# Minibinder design against the PduO protein

Target sequence, PduO protein: MALVTKDLSLDQAQSAIAAAIGKATELGCLSDIALVDAGANLKAFVRMDGALLGSIDVALKKARTARLFNLPSGTIGELSRPEGPLYGIEHSNGGLVSFGGGIPIADGDTVIGAIGVSGDSVENDQAIAQAGAEAIQRPPPR

Starting binder sequence: RKSLDDPDAADAIFEWMRDDWRRNFGGEAERLIAATDAIQAAYRTDPAIRALLDEVFTTLPPYRAFMERNGFE

Co-folded model of the target and the binder:
Amino acid sequence: MALVTKDLSLDQAQSAIAAAIGKATELGCLSDIALVDAGANLKAFVRMDGALLGSIDVALKKARTARLFNLPSGTIGELSRPEGPLYGIEHSNGGLVSFGGGIPIADGDTVIGAIGVSGDSVENDQAIAQAGAEAIQRPPPR
Amino acid sequence: RKSLDDPDAADAIFEWMRDDWRRNFGGEAERLIAATDAIQAAYRTDPAIRALLDEVFTTLPPYRAFMERNGFE
């Protein structure tokens, strides 16, 4: 029996990107925004006009980091400090980015992908990523 | 209803993470499982790691959803 996995759809990725762009615009930020699927493969990417070219790879790697570890990329940064349980983990998996702006995306309790955002402060990148993730992860109805 | 003070709740979260990686990453799962073992060990012994991860487990949607489904708070 082949394994079944739940995966991020293109429609979901597009909704996340639209919400992330909206938040970036609200904050006055120009961002690179990456969505990866359940296998941590690139699903969708947008670079806002004028966003930093150097943040393209960073946004992708934040998304991959969040999906691979099912933790925000900033949390991996805290775990990877000297004396931490994951010191040096950034050298694994083809290179990880371990600061804020990467967030896993779920459908219920199943992680289906992740978003990564780069181009501004860590706080702004995280807020933009959160807006994108929330566009997919609506609270359950009461 | 169990809380994160109950070691069964945190252990269930870490096992759920391992199961996700086995399902989605095949042969690369070993490295991710080893990382999870290290995190879980630190969670049990280091109050700063405990606090860091308790924040994630109680606020991030997949962990909240897992906890709610399993009757954890």
């Amino acid at each position: 029996m082949a394994l079944v996995t739940k995966d991020l759809s293109l429609d979901q990725a597009q909704s996340a990107i639209a919400a992330a762009i909206g938040k970036a615009t609200e904050l006055g930020c120009l961002s690179d925004i990456a969505l990866v699927d359940a296998g941590a493969n690139l699903k969708a990417f947008v670079r806002m006009d004028g966003a930093l070219l150097g943040s393209i790879d960073v946004a992708l790697k934040k998304a991959r980091t969040a999906r691979l570890f099912n933790l925000p990329s900033g949390t991996i940064g805290e775990l990877s400090r000297p004396e931490g349980p994951l010191y040096g983990i950034e050298h694994s998996n083809g290179g990880l980015v371990s600061f804020g702006g990467g967030i896993p995306i779920a459908d219920g309790d199943t992680v289906i992908g992740a978003i990564g955002v780069s181009g501004d402060s860590v706080e702004n990148d995280q807020a933009i990523a959160q807006a994108g993730a929330e566009a997919i992860q609506r609270p359950p109805p009461r | 209803r169990k809380s994160l003070d109950d070691p069964d709740a945190a252990d269930a979260i870490f096992e759920w993470m391992r199961d996700d990686w086995r399902r989605n990453f095949g042969g690369e799962a070993e490295r991710l499982i080893a990382a999870t073992d290290a995190i879980q060990a630190a969670y049990r012994t280091d109050p700063a790691i405990r606090a860091l991860l308790d924040e994630v487990f109680t606020t991030l949607p997949p962990y909240r959803a897992f906890m709610e489904r399993n009757g954890f708070e």

All structures and effects described here are predictions from a structural model, plausible but not verified by measurement.

## F25T

F25, in the binder's first helix, lay against target G39, R67 and L68. Threonine was predicted to be tolerated, but brought no gain and was not kept. T25 made no lasting target contact, suggesting that the ring's contacts were dispensable.

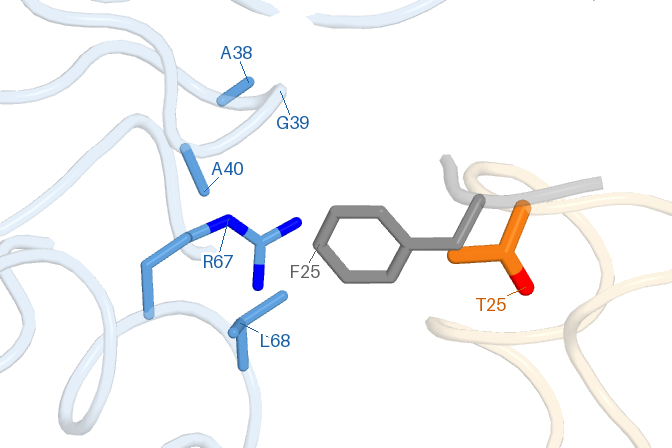
F25T beside target G39, R67 and L68, with the old side chain gray, the new one orange and target residues blue. Only one of the repeated predictions is pictured each time, with dashes for its possible hydrogen bonds; the description keeps to bonds found in a majority of the models.

## D20R

Binder D20, also in helix 1, formed a salt bridge with target R67 and a hydrogen bond to target N70. Reversing its charge made no appreciable predicted difference, and the parent sequence stood. R20 only grazed target D109 and V111, while binder W21 and F25 lost contacts around target L68. These losses do not explain the neutral result.

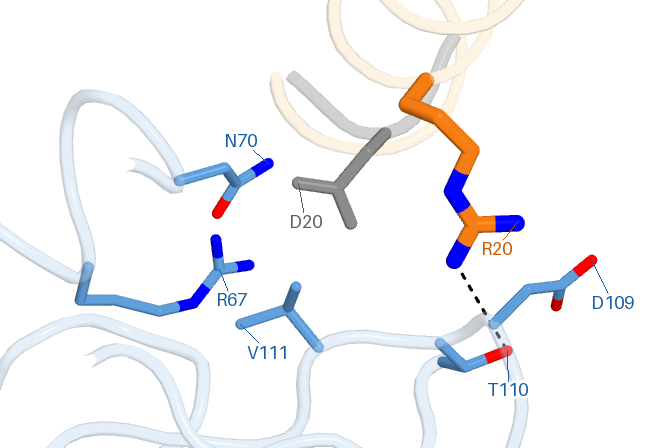
D20R with target R67, N70, D109 and V111.

## M17Q

M17 in binder helix 1 made only glancing contact with target F69. Glutamine was a predicted gain and entered the parent sequence. Q17 rested against target N70 and hydrogen-bonded to it, so the benefit probably came from giving that target amide a polar partner.

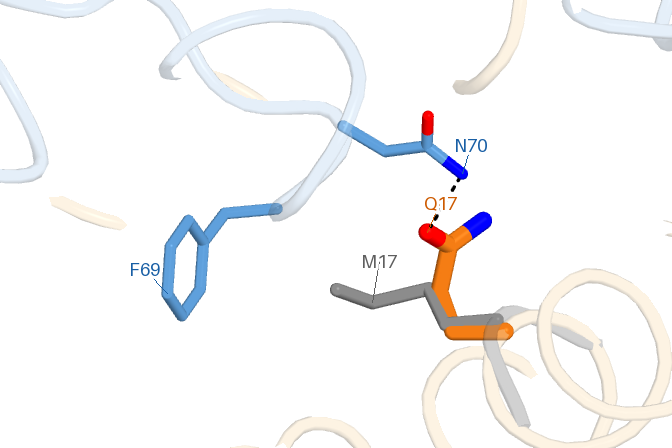
M17Q with target F69 and N70.

## P62F

P62, early in binder helix 4, sat against target A106, D109 and V111. The phenylalanine mutant was predicted to be damaging. F62 touched the same residues, but binder P61, Y63 and A65 lost their packing against target Q137, N70 and G108, respectively. The bulky ring may have disturbed how the helix was seated.

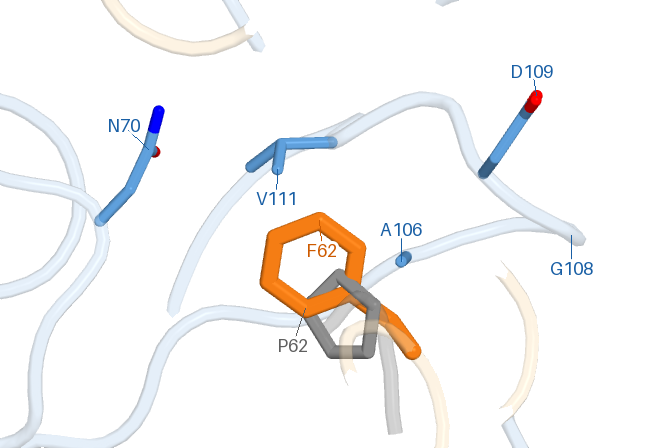
P62F with target N70, A106, G108, D109 and V111.

## I39A

In binder helix 2, I39 met target L79 and L86. Trimming it to alanine gave a predicted loss. The mutant could not be placed reliably on the target, so its contacts are unknown, though a methyl group was plausibly too small to cover these leucines.

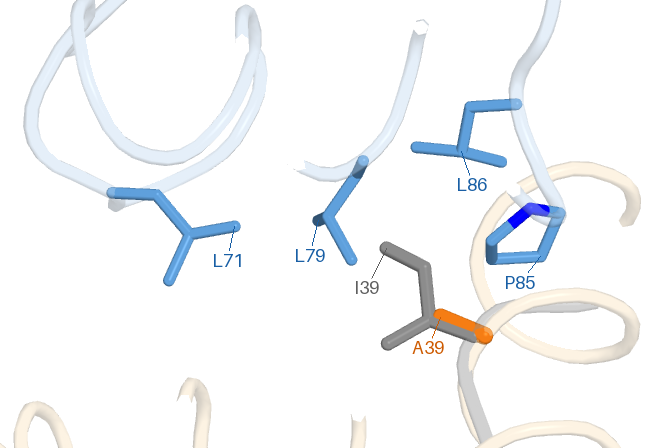
I39A with target L71, L79, P85 and L86.

## D54N

D54 in binder helix 3 had no persistent contact with the target. The change to asparagine was predicted to be advantageous and was carried forward. N54 made no steady contact either, but neighbouring binder L53 now reached target L71. Removing the charge may have helped the helix settle, although any such effect was indirect.

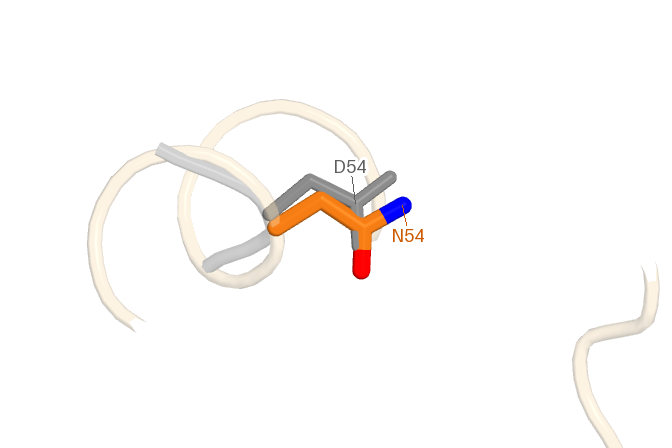
D54N, with no target residue near enough to draw.

## E73D

The binder's C-terminal residue, E73, did not steadily engage the target. Aspartate was predicted to be neutral and was not adopted. D73 was similarly unengaged, as might be expected of a conservative change outside the interface.

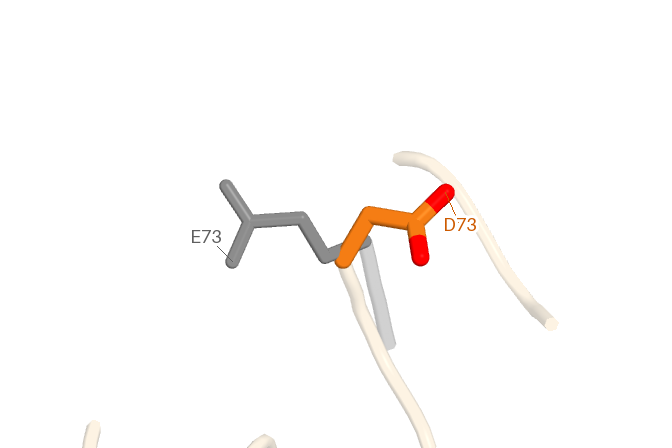
E73D, with no target residue within drawing range.

## N24W

N24 in binder helix 1 hydrogen-bonded to target T5. A predicted loss followed its replacement with tryptophan. W24 lay against target T5, A38 and G39 without that bond, suggesting that extra bulk against these loops was a poor trade for the polar interaction.

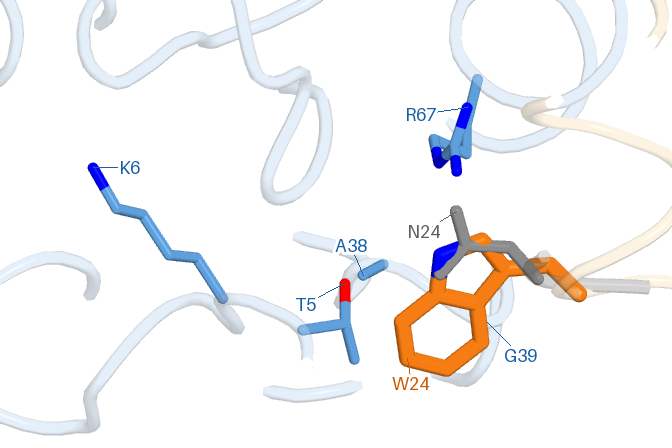
N24W with target T5, A38 and G39.

## Y63L

Y63 in binder helix 4 leaned on target N70 and hydrogen-bonded to its backbone. Leucine here was predicted to be damaging. L63 only brushed N70, the contacts of binder W16 and W21 rearranged, and binder L53 parted from target L71. Tyrosine's reach and hydroxyl group probably both mattered, though this change did not separate them.

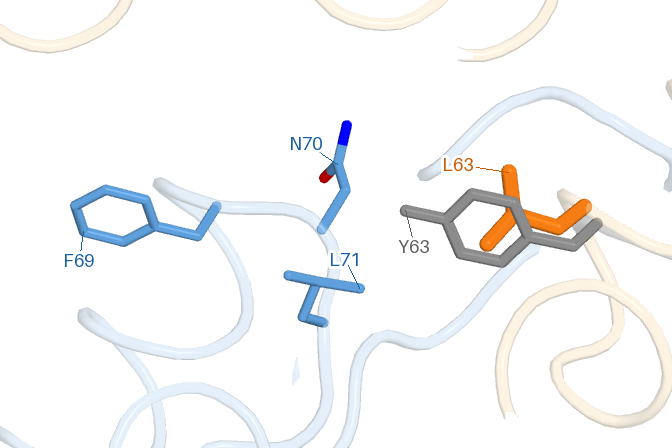
Y63L with target F69, N70 and L71.

## L53Y

L53 in binder helix 3 touched target L71. Tyrosine produced a large predicted loss. Y53 reached target L79 as well as L71, and binder V56 moved from target P72 to L71. Among other shifts, binder I39 lost target L79. The larger side chain likely crowded its neighbours out of position on this hydrophobic patch.

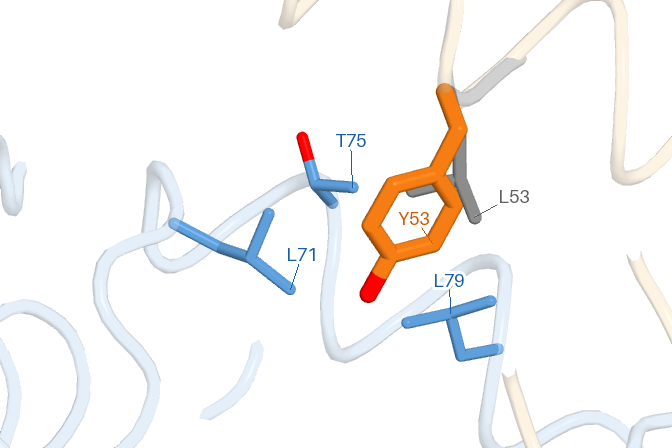
L53Y with target L71, T75 and L79.

## L53F

Binder L53, in contact with target L71, was next changed to phenylalanine. This was predicted to be damaging, though less so than tyrosine. F53 also touched target L71 and L79, while binder I49 lost target L79 and binder V56 lost target P72 and T75. Both rings appeared too bulky, and tyrosine may have paid extra for placing a hydroxyl among leucines.

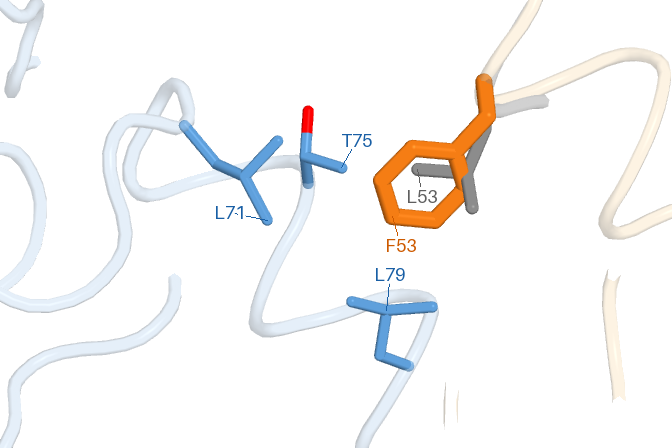
L53F with target L71, T75 and L79.

## F25S

This mutant replaced binder F25, which covered target G39, R67 and L68, with serine. The result was a predicted loss. S25 held no stable target contact, and binder L32 came away from target L68. Because threonine had shed the ring's contacts without penalty, its additional methyl group may have preserved local packing that serine could not.

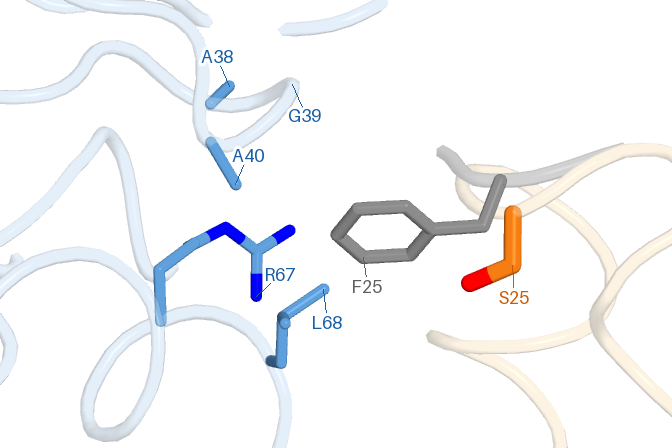
F25S with target G39, R67 and L68.

## R22F

R22 in binder helix 1 lightly brushed target L3. Phenylalanine was predicted to be damaging. F22 found no regular target partner, and binder W21 exchanged its packing against target L68 for a hydrogen bond to that residue's backbone. The contacts offer no clear cause for the loss.

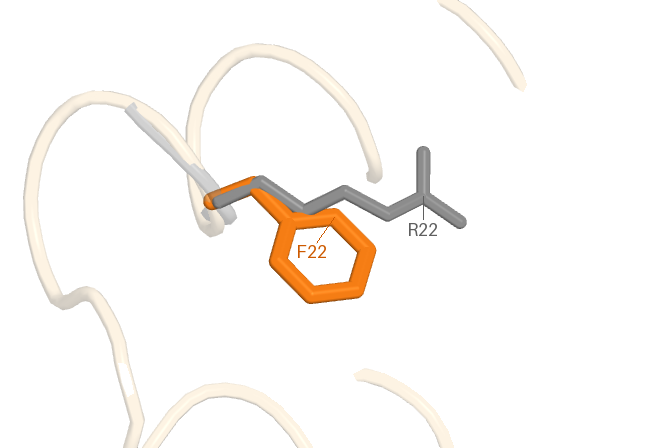
R22F, with no target residue close enough to show.

## P62N

Binder P62, seated against target A106, D109 and V111, was changed to asparagine. The mutant was predicted to be tolerated, and the parent sequence kept proline. N62 retained those contacts, although binder Y63 lost its packing against target N70. Phenylalanine had also removed that packing, so its penalty more likely reflected its size and the disruption of binder P61 and A65.

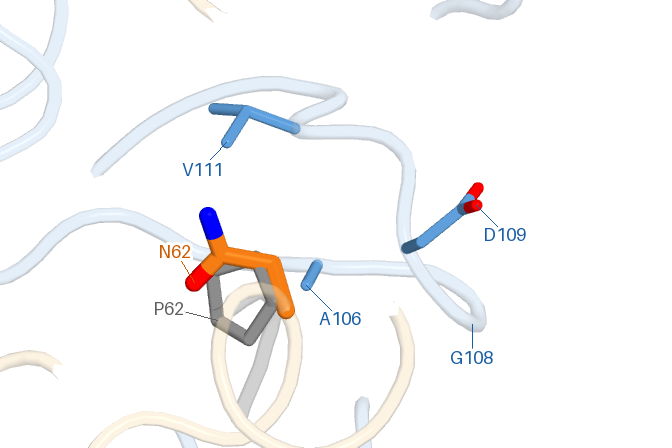
P62N with target A106, G108, D109 and V111.

## I49G

I49 in binder helix 3 rested on target L79. Removing the side chain led to a predicted loss. G49 scarcely reached L79, and binder I39 lost its hold on the same residue. Glycine probably thinned the hydrophobic cluster and may also have loosened the helix.

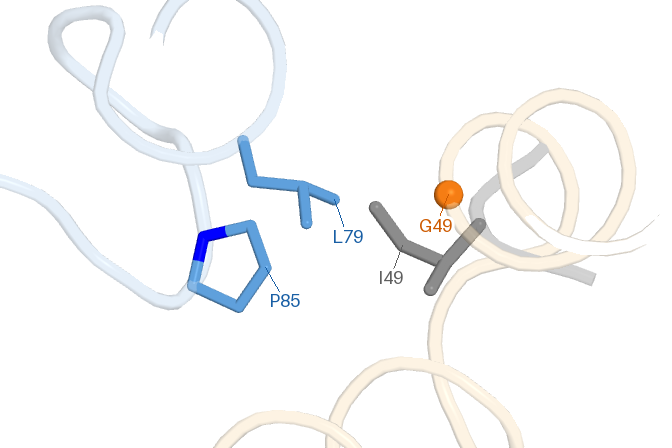
I49G with target L79 and P85.

## W21Q

W21 in binder helix 1 spanned target L68, F69 and N70. Glutamine gave a large predicted gain and joined the parent sequence. Q21 only skimmed target L68, while binder W16 gained a hydrogen bond to the backbone of target D109. Removing the bulky indole may have let helix 1 sit more comfortably, but the contacts alone do not account for so large a gain.

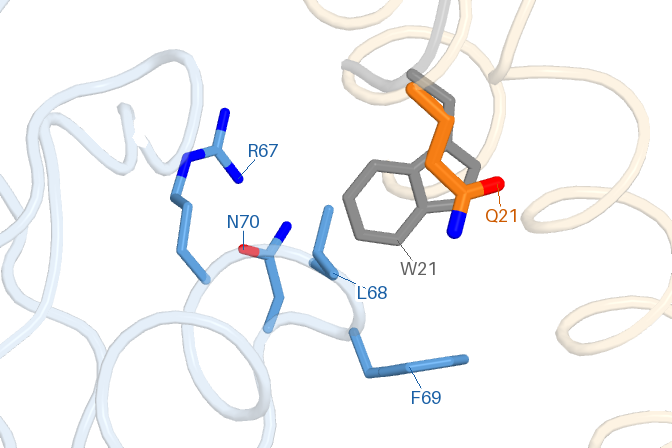
W21Q with target R67, L68, F69 and N70.

## E73D

Binder E73, still without a steady target contact, was changed to aspartate in the updated parent sequence. The prediction was again essentially unchanged, and glutamate stayed. D73 gained no contact, and binder W16 lost its hydrogen bond to target D109, which suggests that this bond was not the main source of the W21Q gain.

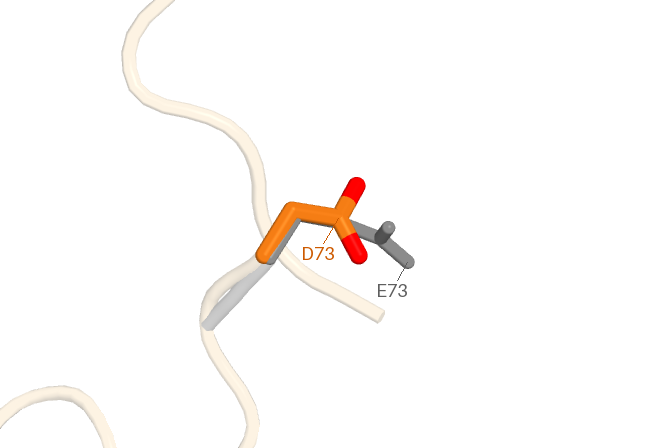
E73D, with no target residue near enough to appear.

## M17Q+D54N+W21Q

The best design carried M17Q+D54N+W21Q. It was a large predicted gain over the starting binder, and its interface was modelled with confidence.

Final binder sequence: RKSLDDPDAADAIFEWQRDDQRRNFGGEAERLIAATDAIQAAYRTDPAIRALLNEVFTTLPPYRAFMERNGFE

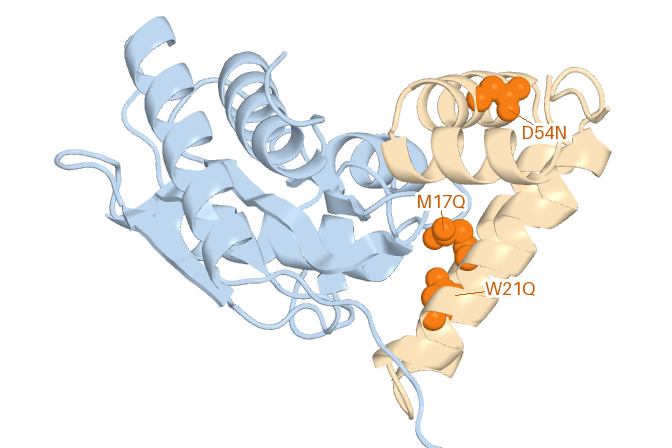
The whole final complex, with the target pale blue, the binder pale orange and the side chains of M17Q+D54N+W21Q as orange spheres.

The predictions favored medium-sized aliphatic side chains over the target's hydrophobic patch of L71, L79 and L86. Binder I39, I49 and L53 covered it, with binder L52 and V56 extending the contact to target T75. Shrinking binder position 39 or 49 and placing an aromatic ring at 53 were all disfavored.

Around target N70, the predictions favored hydrogen-bonding partners, namely binder Q17 and Y63. Nearby, they preferred an amide to tryptophan at binder positions 21 and 24, the latter bonding to target T5. Binder D20 formed a salt bridge with target R67 but tolerated charge reversal. Binder position 25 accepted phenylalanine or threonine but not serine, and position 62, against target A106 and V111, accepted proline or asparagine but not phenylalanine. Outside direct contact, binder position 54 fared better as asparagine than as aspartate.

Overall, the predictions favored a closely fitted aliphatic core beside well-placed polar groups. They disfavored every newly introduced aromatic side chain, even those that touched more of the target.